# Exploring a nanobody interface with a glyoxalase-like protein

The target is a bacterial glyoxalase-like domain-containing protein.

Target sequence: MRFELDHLFVCTAPGAPEAEKLVEFGLHEGPPNRHPGQGTANRRFAFANAMIELLWVSDAHEAQSERARRTLLWERWSGREAEASPFGICLRPADSSSTEPPFPAWQYRPTYLPDPLLMYIGDAGIEEPMWVYLDFMRRSQS

Starting nanobody sequence: DVQLQASGGGSVQAGGSLRLSCVASQNVLNFLWMGWYRQVPGSQRERVALIYAENLFYAGSVEGRFTISRDNAKNSIYLQMNNLKPEDSAVYYCRALRDKDYWGQGTQVTVSS

Predicted starting complex, target first:
Amino acid sequence: MRFELDHLFVCTAPGAPEAEKLVEFGLHEGPPNRHPGQGTANRRFAFANAMIELLWVSDAHEAQSERARRTLLWERWSGREAEASPFGICLRPADSSSTEPPFPAWQYRPTYLPDPLLMYIGDAGIEEPMWVYLDFMRRSQS
Amino acid sequence: DVQLQASGGGSVQAGGSLRLSCVASQNVLNFLWMGWYRQVPGSQRERVALIYAENLFYAGSVEGRFTISRDNAKNSIYLQMNNLKPEDSAVYYCRALRDKDYWGQGTQVTVSS
Repeated sequence: MRFELDHLFVCTAPGAPEAEKLVEFGLHEGPPNRHPGQGTANRRFAFANAMIELLWVSDAHEAQSERARRTLLWERWSGREAEASPFGICLRPADSSSTEPPFPAWQYRPTYLPDPLLMYIGDAGIEEPMWVYLDFMRRSQS
Repeated sequence: DVQLQASGGGSVQAGGSLRLSCVASQNVLNFLWMGWYRQVPGSQRERVALIYAENLFYAGSVEGRFTISRDNAKNSIYLQMNNLKPEDSAVYYCRALRDKDYWGQGTQVTVSS
């Protein structure tokens, strides 16, 4: 298998109040992140070789910016309780031979990523999970 | 408020080594990524090395000679620079991203032939 799961995200209410239930369940919450320029923020829970990201729009203006708008993260988050899938599936290479995304994709260069890092975003509509390929990510333990 | 303090620069002859340090005012795990940049007068800052999660990235011109590392207990990242060349002479800056970009003060590295 040339690809493996890096993480899943789930769109939540701002601040991810659902995280408290995951902590009560016994999951270990890691440090949160902000995505300046994209207008999103998260709370994160690590597993052995994968992570769950609880994601929300923290800045509606940034999420609707020209650079971020094509991701449909604003529409996905806004419609998460209606017609949008609230889920995202983020893949990474399983080994060094995989450089291209395993699905049709466009290149996304958010301002919070340093050059030359970029993301590959799938072409699926918001009724399906968002597909993301992170060609620069690797399994953390070698 | 995030502060980054870079240090460890100096003068060295070609082939020598230096180690740069960057101390953050908070836990380095709170940053999505951290890295080292360098700048010569009249040029833009260029990326030297990055640490993103557990992944390390290097500019082609320094790969194999420079190593970035992180010490979470000391809220620090480091740049070990080996086999230095005159073209490595620059002001080196640490950079980190959390809610926005943060830059440290520069530290001068001068490599004489």

The site combines three target segments: a strand and its flanking loops from Pro31 to Pro36, a largely hydrophobic loop from Tyr112 to Leu117, and a loop from Phe136 to Ser140. Numbering runs sequentially along each chain, without an antibody scheme.

All structures and binding outcomes here are predictions, with no measurements behind them. Each candidate mutates the best nanobody so far, called the template, and is compared with it.

## Candidate 1

Problem: Suppose we mutate leucine 32 to valine and glutamate 54 to asparagine. What happens to binding?

Solution: Predicted binding decreases sharply, so the template stays. In the template, CDR1 Leu32 rests against target Asn33 and Tyr112, and CDR2 Glu54 against target Ser140. Both replacements are shorter and may fall short of these partners, but the candidate has no reliable bound structure to show which matters.

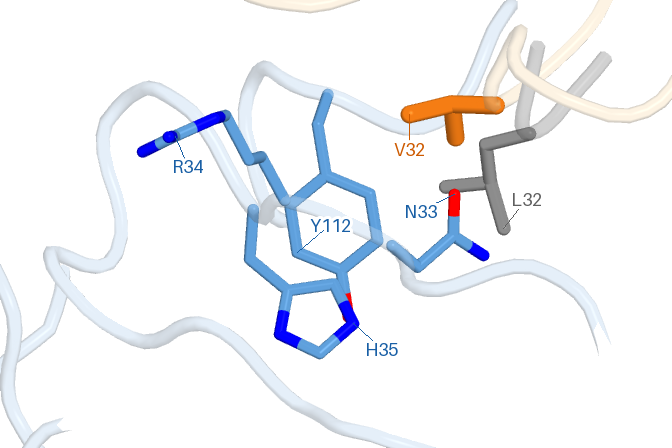
Leucine 32 to valine near target Asn33 and Tyr112, with the old side chain gray, the new one orange and target residues blue. The close-ups each come from a single predicted structure, whose polar contacts are dashed; the text follows the consensus of the predictions, so the two can differ.

## Candidate 2

Problem: If the template acquires leucine 50 to phenylalanine, which way would binding move?

Solution: Far downward, by prediction, and the mutation is dropped. CDR2 Leu50 lies against target Pro114; phenylalanine keeps that contact and adds target Leu117. Elsewhere, binder Ala53 meets target Met137, and binder Arg98 approaches the likewise positive target Arg34. The bulky ring may unsettle the fit, although the added contacts do not clearly explain so large a loss.

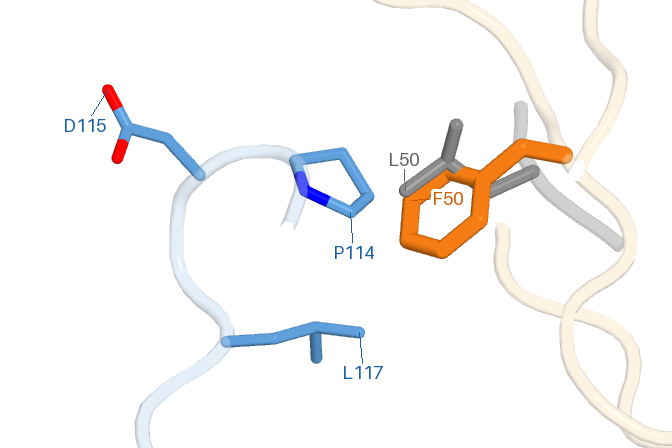
Leucine 50 to phenylalanine beside target Pro114, Asp115 and Leu117.

## Candidate 3

Problem: Do phenylalanine 57 to leucine and aspartate 99 to threonine give better affinity than the template has?

Solution: No, predicted affinity is much poorer, and neither is kept. CDR2 Phe57 covers target Leu117 and Phe136, while CDR3 Asp99 sits against target Arg34. The candidate cannot be placed with confidence. Removing a negative charge beside that arginine could be costly, but the pair does not isolate this effect.

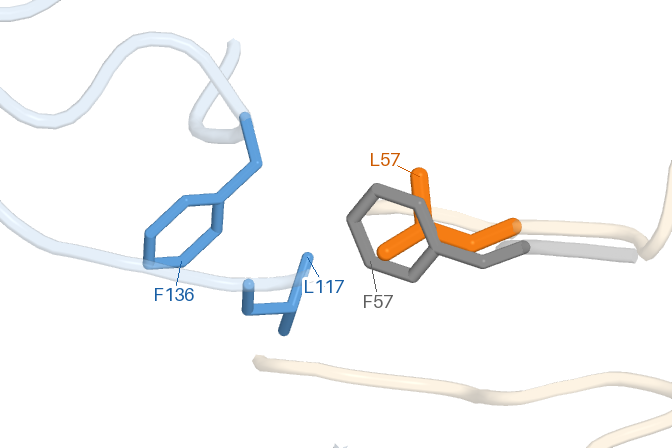
Phenylalanine 57 to leucine beside target Leu117 and Phe136.

## Candidate 4

Problem: Is the variant with asparagine 30 to serine and alanine 53 to glycine predicted to strengthen or weaken binding?

Solution: It is predicted to strengthen it and becomes the template. CDR1 Asn30 grazes target Pro31 and Pro32, whereas serine grazes only Pro32. CDR2 Ala53 brushes target Met137, whereas glycine has no lasting contact. These contacts do not explain the gain; perhaps smaller residues let the binder's loops settle more comfortably.

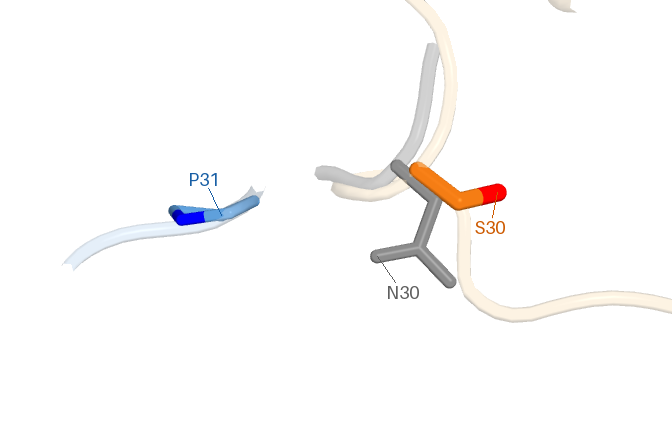
Asparagine 30 to serine near target Pro31.

## Candidate 5

Problem: Rate phenylalanine 57 to asparagine: helps, hurts, or neutral?

Solution: It helps predicted binding and joins the template. The ring's packing against target Leu117 and Phe136 gives way to a light touch on target Pro116. Since this mutation comes alone, the ring is evidently dispensable here. A small polar side chain may suit a partly exposed position, though lost packing by itself explains no improvement.

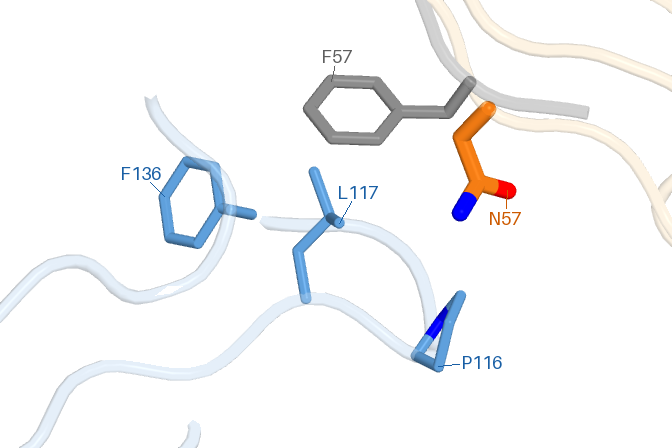
Phenylalanine 57 to asparagine near target Pro116, Leu117 and Phe136.

## Candidate 6

Problem: Suppose we introduce leucine 29 to aspartate and arginine 98 to lysine. What happens to binding?

Solution: Predicted binding decreases, and the template stands. Before and after, binder position 29 skims target Pro31, and binder position 98 skims target Arg34 and Pro36. The unchanged contacts offer no explanation. Replacing a hydrophobic group with a charge is the larger chemical change, but either mutation could be responsible.

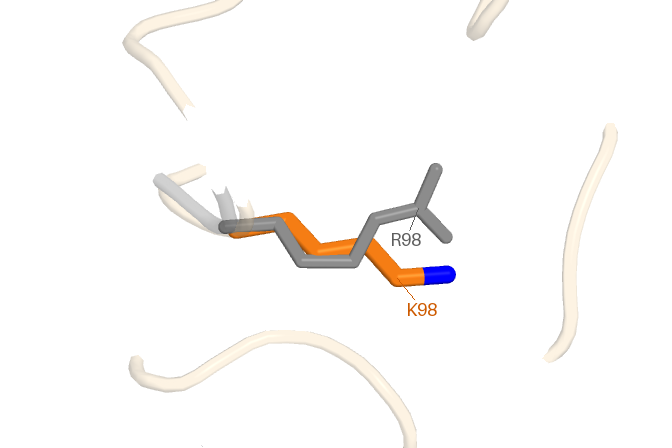
Arginine 98 to lysine, with no target residue near enough to draw.

## Candidate 7

Problem: If the template acquires glutamate 54 to aspartate and asparagine 55 to glutamine, which way would binding move?

Solution: Upward, by prediction, and both carry forward. Binder Glu54 simply leans on target Ser140, while the shorter aspartate hydrogen-bonds to it. Binder Gln55 retains the asparagine's contact with target Met137 and its hydrogen bond to the backbone of target Arg138, and adds packing against that arginine. Keeping each functional group while adjusting its reach seems to suit this loop, though the two contributions cannot be separated.

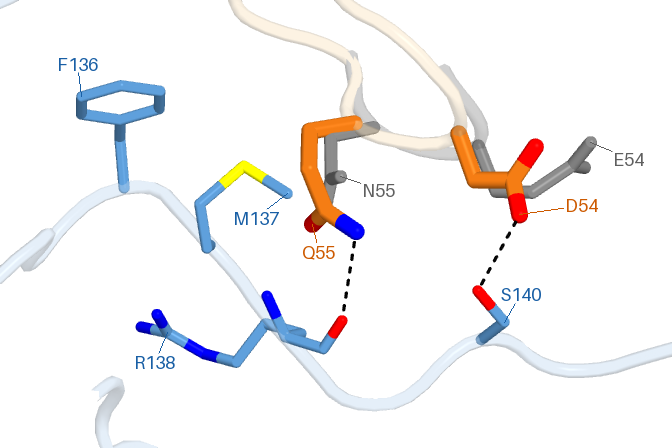
Glutamate 54 to aspartate and asparagine 55 to glutamine beside target Met137, Arg138 and Ser140.

## Candidate 8

Problem: Do glutamine 55 to valine and arginine 98 to tryptophan improve on the template's affinity?

Solution: No, computed affinity is far poorer, and both are discarded. No dependable complex emerges. Valine lacks the reach and amide of binder Gln55, which engages target Met137 and Arg138. Tryptophan removes a positive charge near target Arg34 but adds considerable bulk. Either cost might outweigh any relief from repulsion.

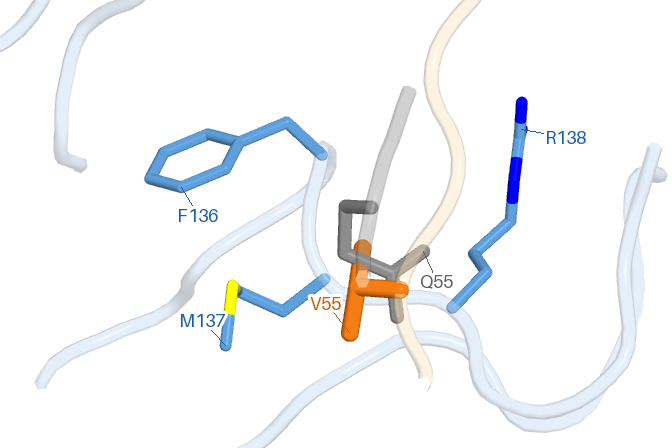
Glutamine 55 to valine near target Phe136, Met137 and Arg138.

## Candidate 9

Problem: Are leucine 29 to isoleucine and tryptophan 33 to leucine predicted to strengthen or weaken binding?

Solution: They are predicted to weaken it greatly, so the template is unchanged. Binder Leu29 only brushes target Pro31, but CDR1 Trp33 hydrogen-bonds to the backbone of target Tyr112 and lies against target Pro114. The candidate's placement is uncertain. Leucine offers neither an aromatic face for proline nor a side-chain hydrogen-bond donor, making the tryptophan's loss the likelier cause.

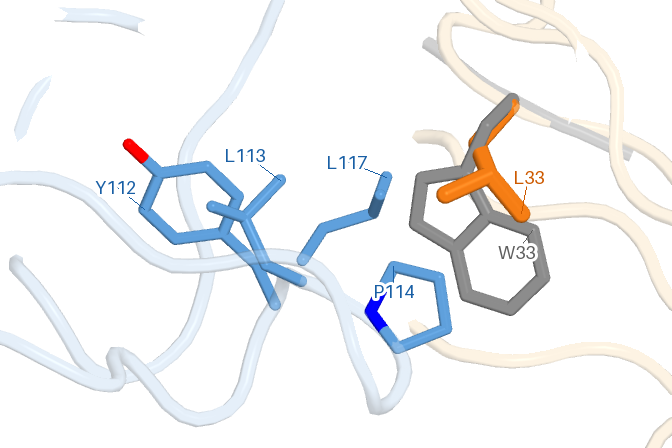
Tryptophan 33 to leucine, overlaid on the template's pose, near target Tyr112 and Pro114.

## Candidate 10

Problem: Rate leucine 29 to isoleucine with leucine 97 to tyrosine: helps, hurts, or neutral?

Solution: The pair hurts predicted binding badly and is dropped. Binder position 29 loses its faint contact with target Pro31. CDR3 Leu97 nestles against target Pro36 and Tyr112, whereas tyrosine keeps only the latter. The hydrogen bond from binder Asp54 to target Ser140 also disappears, suggesting that the disturbance spreads across the interface.

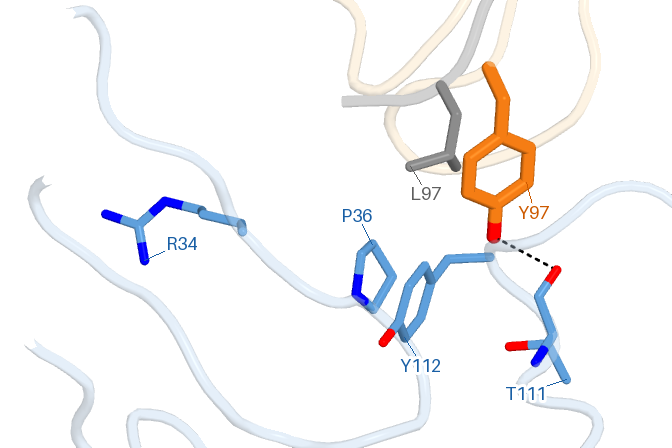
Leucine 97 to tyrosine near target Arg34, Pro36 and Tyr112.

## Candidate 11

Problem: Suppose we mutate phenylalanine 31 to serine. What happens to binding?

Solution: Predicted binding falls steeply, so binder Phe31 stays. It only grazes target Asn33, and serine makes no stable contact, yet the nanobody shifts. Binder Leu32 leaves target Asn33 and Tyr112. Binder Trp33 loses its hydrogen bond to target Tyr112 and picks up target Leu113, Leu117 and Phe136. The phenylalanine probably supports the shape of CDR1, positioning its neighbors.

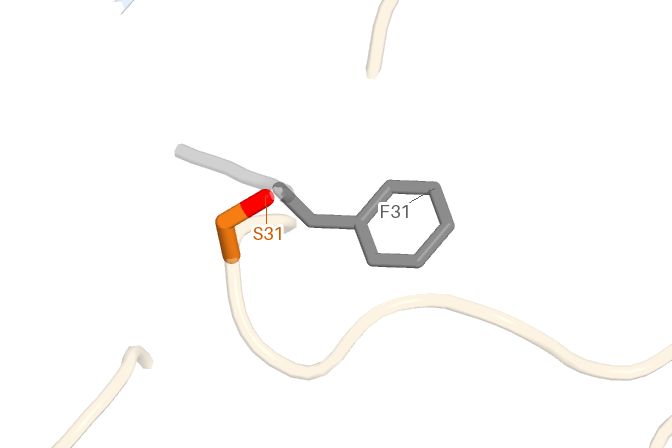
Phenylalanine 31 to serine, with no target residue within drawing distance.

## Candidate 12

Problem: If the template acquires leucine 50 to lysine and arginine 95 to glutamate, which way would binding move?

Solution: Steeply downward, by prediction, and neither is retained. In this template, binder Leu50 contacts target Pro114 and Leu117, while binder Arg95 just reaches that proline. The candidate yields no trustworthy arrangement. Lysine would bring charge to a hydrophobic patch, and the charge reversal at position 95 could also contribute.

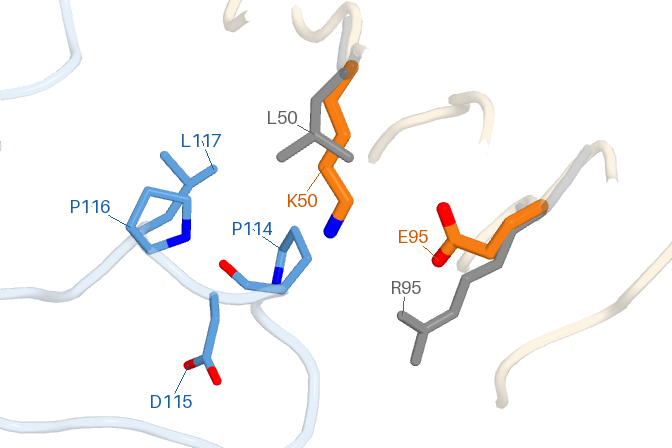
Leucine 50 to lysine and arginine 95 to glutamate, overlaid on the template's pose, near target Pro114 and Leu117.

## Candidate 13

Problem: Do leucine 29 to phenylalanine and leucine 97 to tyrosine give better affinity than the template has?

Solution: No, expected affinity is much poorer, and the template remains. Binder position 29 still skims target Pro31, and binder Tyr97 preserves the leucine's contacts with target Pro36 and Tyr112, so contacts leave the loss unexplained. Together with candidate 10, this casts suspicion on the larger, more polar tyrosine, although both candidates also alter position 29.

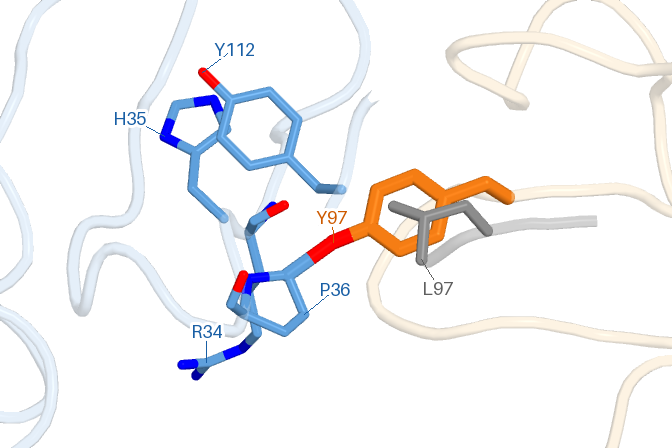
Leucine 97 to tyrosine beside target His35, Pro36 and Tyr112.

## Candidate 14

Problem: Are phenylalanine 31 to leucine and tryptophan 33 to phenylalanine predicted to strengthen or weaken binding?

Solution: They are predicted to weaken it severely and are set aside. The bound geometry is unresolved. Phenylalanine at binder position 33 could still cover target Pro114, but lacks the indole NH that can donate to the backbone of target Tyr112. Binder Phe31 scarcely meets target Asn33, so any cost of leucine there may come through loop shape.

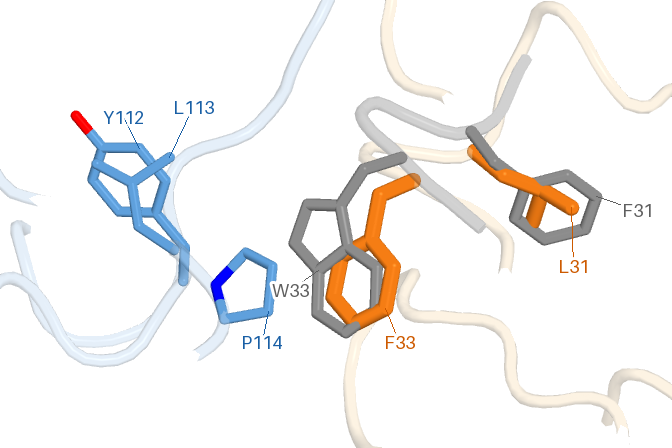
Phenylalanine 31 to leucine and tryptophan 33 to phenylalanine, with target Tyr112, Leu113 and Pro114.

## Candidate 15

Problem: Rate leucine 29 to arginine with arginine 98 to tyrosine: helps, hurts, or neutral?

Solution: The pair greatly hurts predicted binding and is not adopted. Binder Arg29 loses the leucine's light touch on target Pro31. Binder Tyr98 removes the like-charge pairing and brushes target Arg34 and Pro36. Binder Tyr37 gains a hydrogen bond to the backbone of target Asp115, but CDR2 loosens: binder Tyr52 leaves target Leu117, binder Asp54 loses its bond to target Ser140, and binder Gln55 stops packing against target Arg138. Those losses plausibly outweigh the gains.

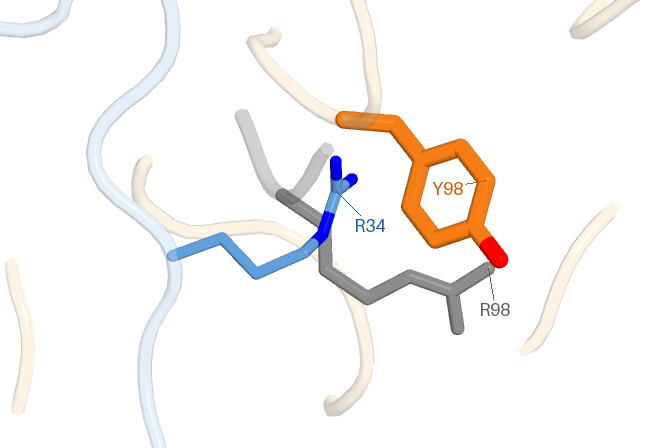
Arginine 98 to tyrosine near target Arg34.

## What the target wants

The best design is candidate 7, predicted to bind far better than the start. It carries asparagine 30 to serine, alanine 53 to glycine, glutamate 54 to aspartate, asparagine 55 to glutamine and phenylalanine 57 to asparagine.

Final sequence: DVQLQASGGGSVQAGGSLRLSCVASQNVLSFLWMGWYRQVPGSQRERVALIYGDQLNYAGSVEGRFTISRDNAKNSIYLQMNNLKPEDSAVYYCRALRDKDYWGQGTQVTVSS

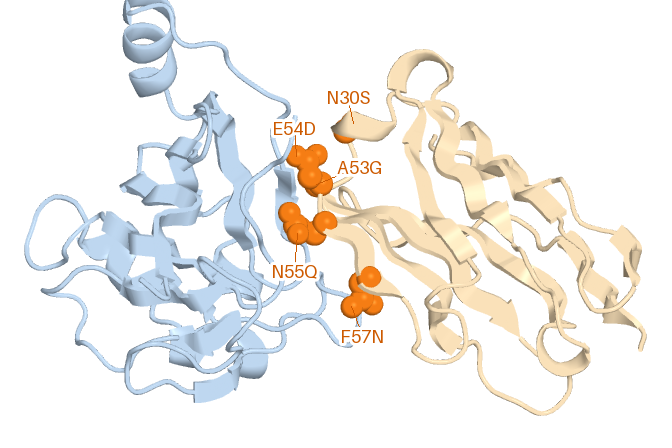
The final complex, with the target pale blue, the binder pale orange and side chains that differ from the start as orange spheres.

The predictions favor a hydrophobic center in the binder. Its Leu32 and Leu97 meet target Tyr112, its Leu50 covers target Pro114 and Leu117, and its Trp33 supplies both a ring and a hydrogen bond. Binder Tyr52 bridges two target loops and framework Arg47 rests on target Pro116, though neither is varied.

Around that center, they favor polar binder residues of suitable reach: Asp54 for target Ser140, Gln55 for target Met137 and Arg138, and Asp99 beside target Arg34. They also favor small residues at binder positions 30 and 53, asparagine at 57, and Phe31 as a likely loop support.

They argue against phenylalanine at binder position 50 and serine at 31. With less certainty, because the evidence comes from paired mutations, they also disfavor lysine at 50, valine at 55, tyrosine at 97, and replacing binder Trp33, Leu29 or Arg98, even though that arginine sits near a like charge.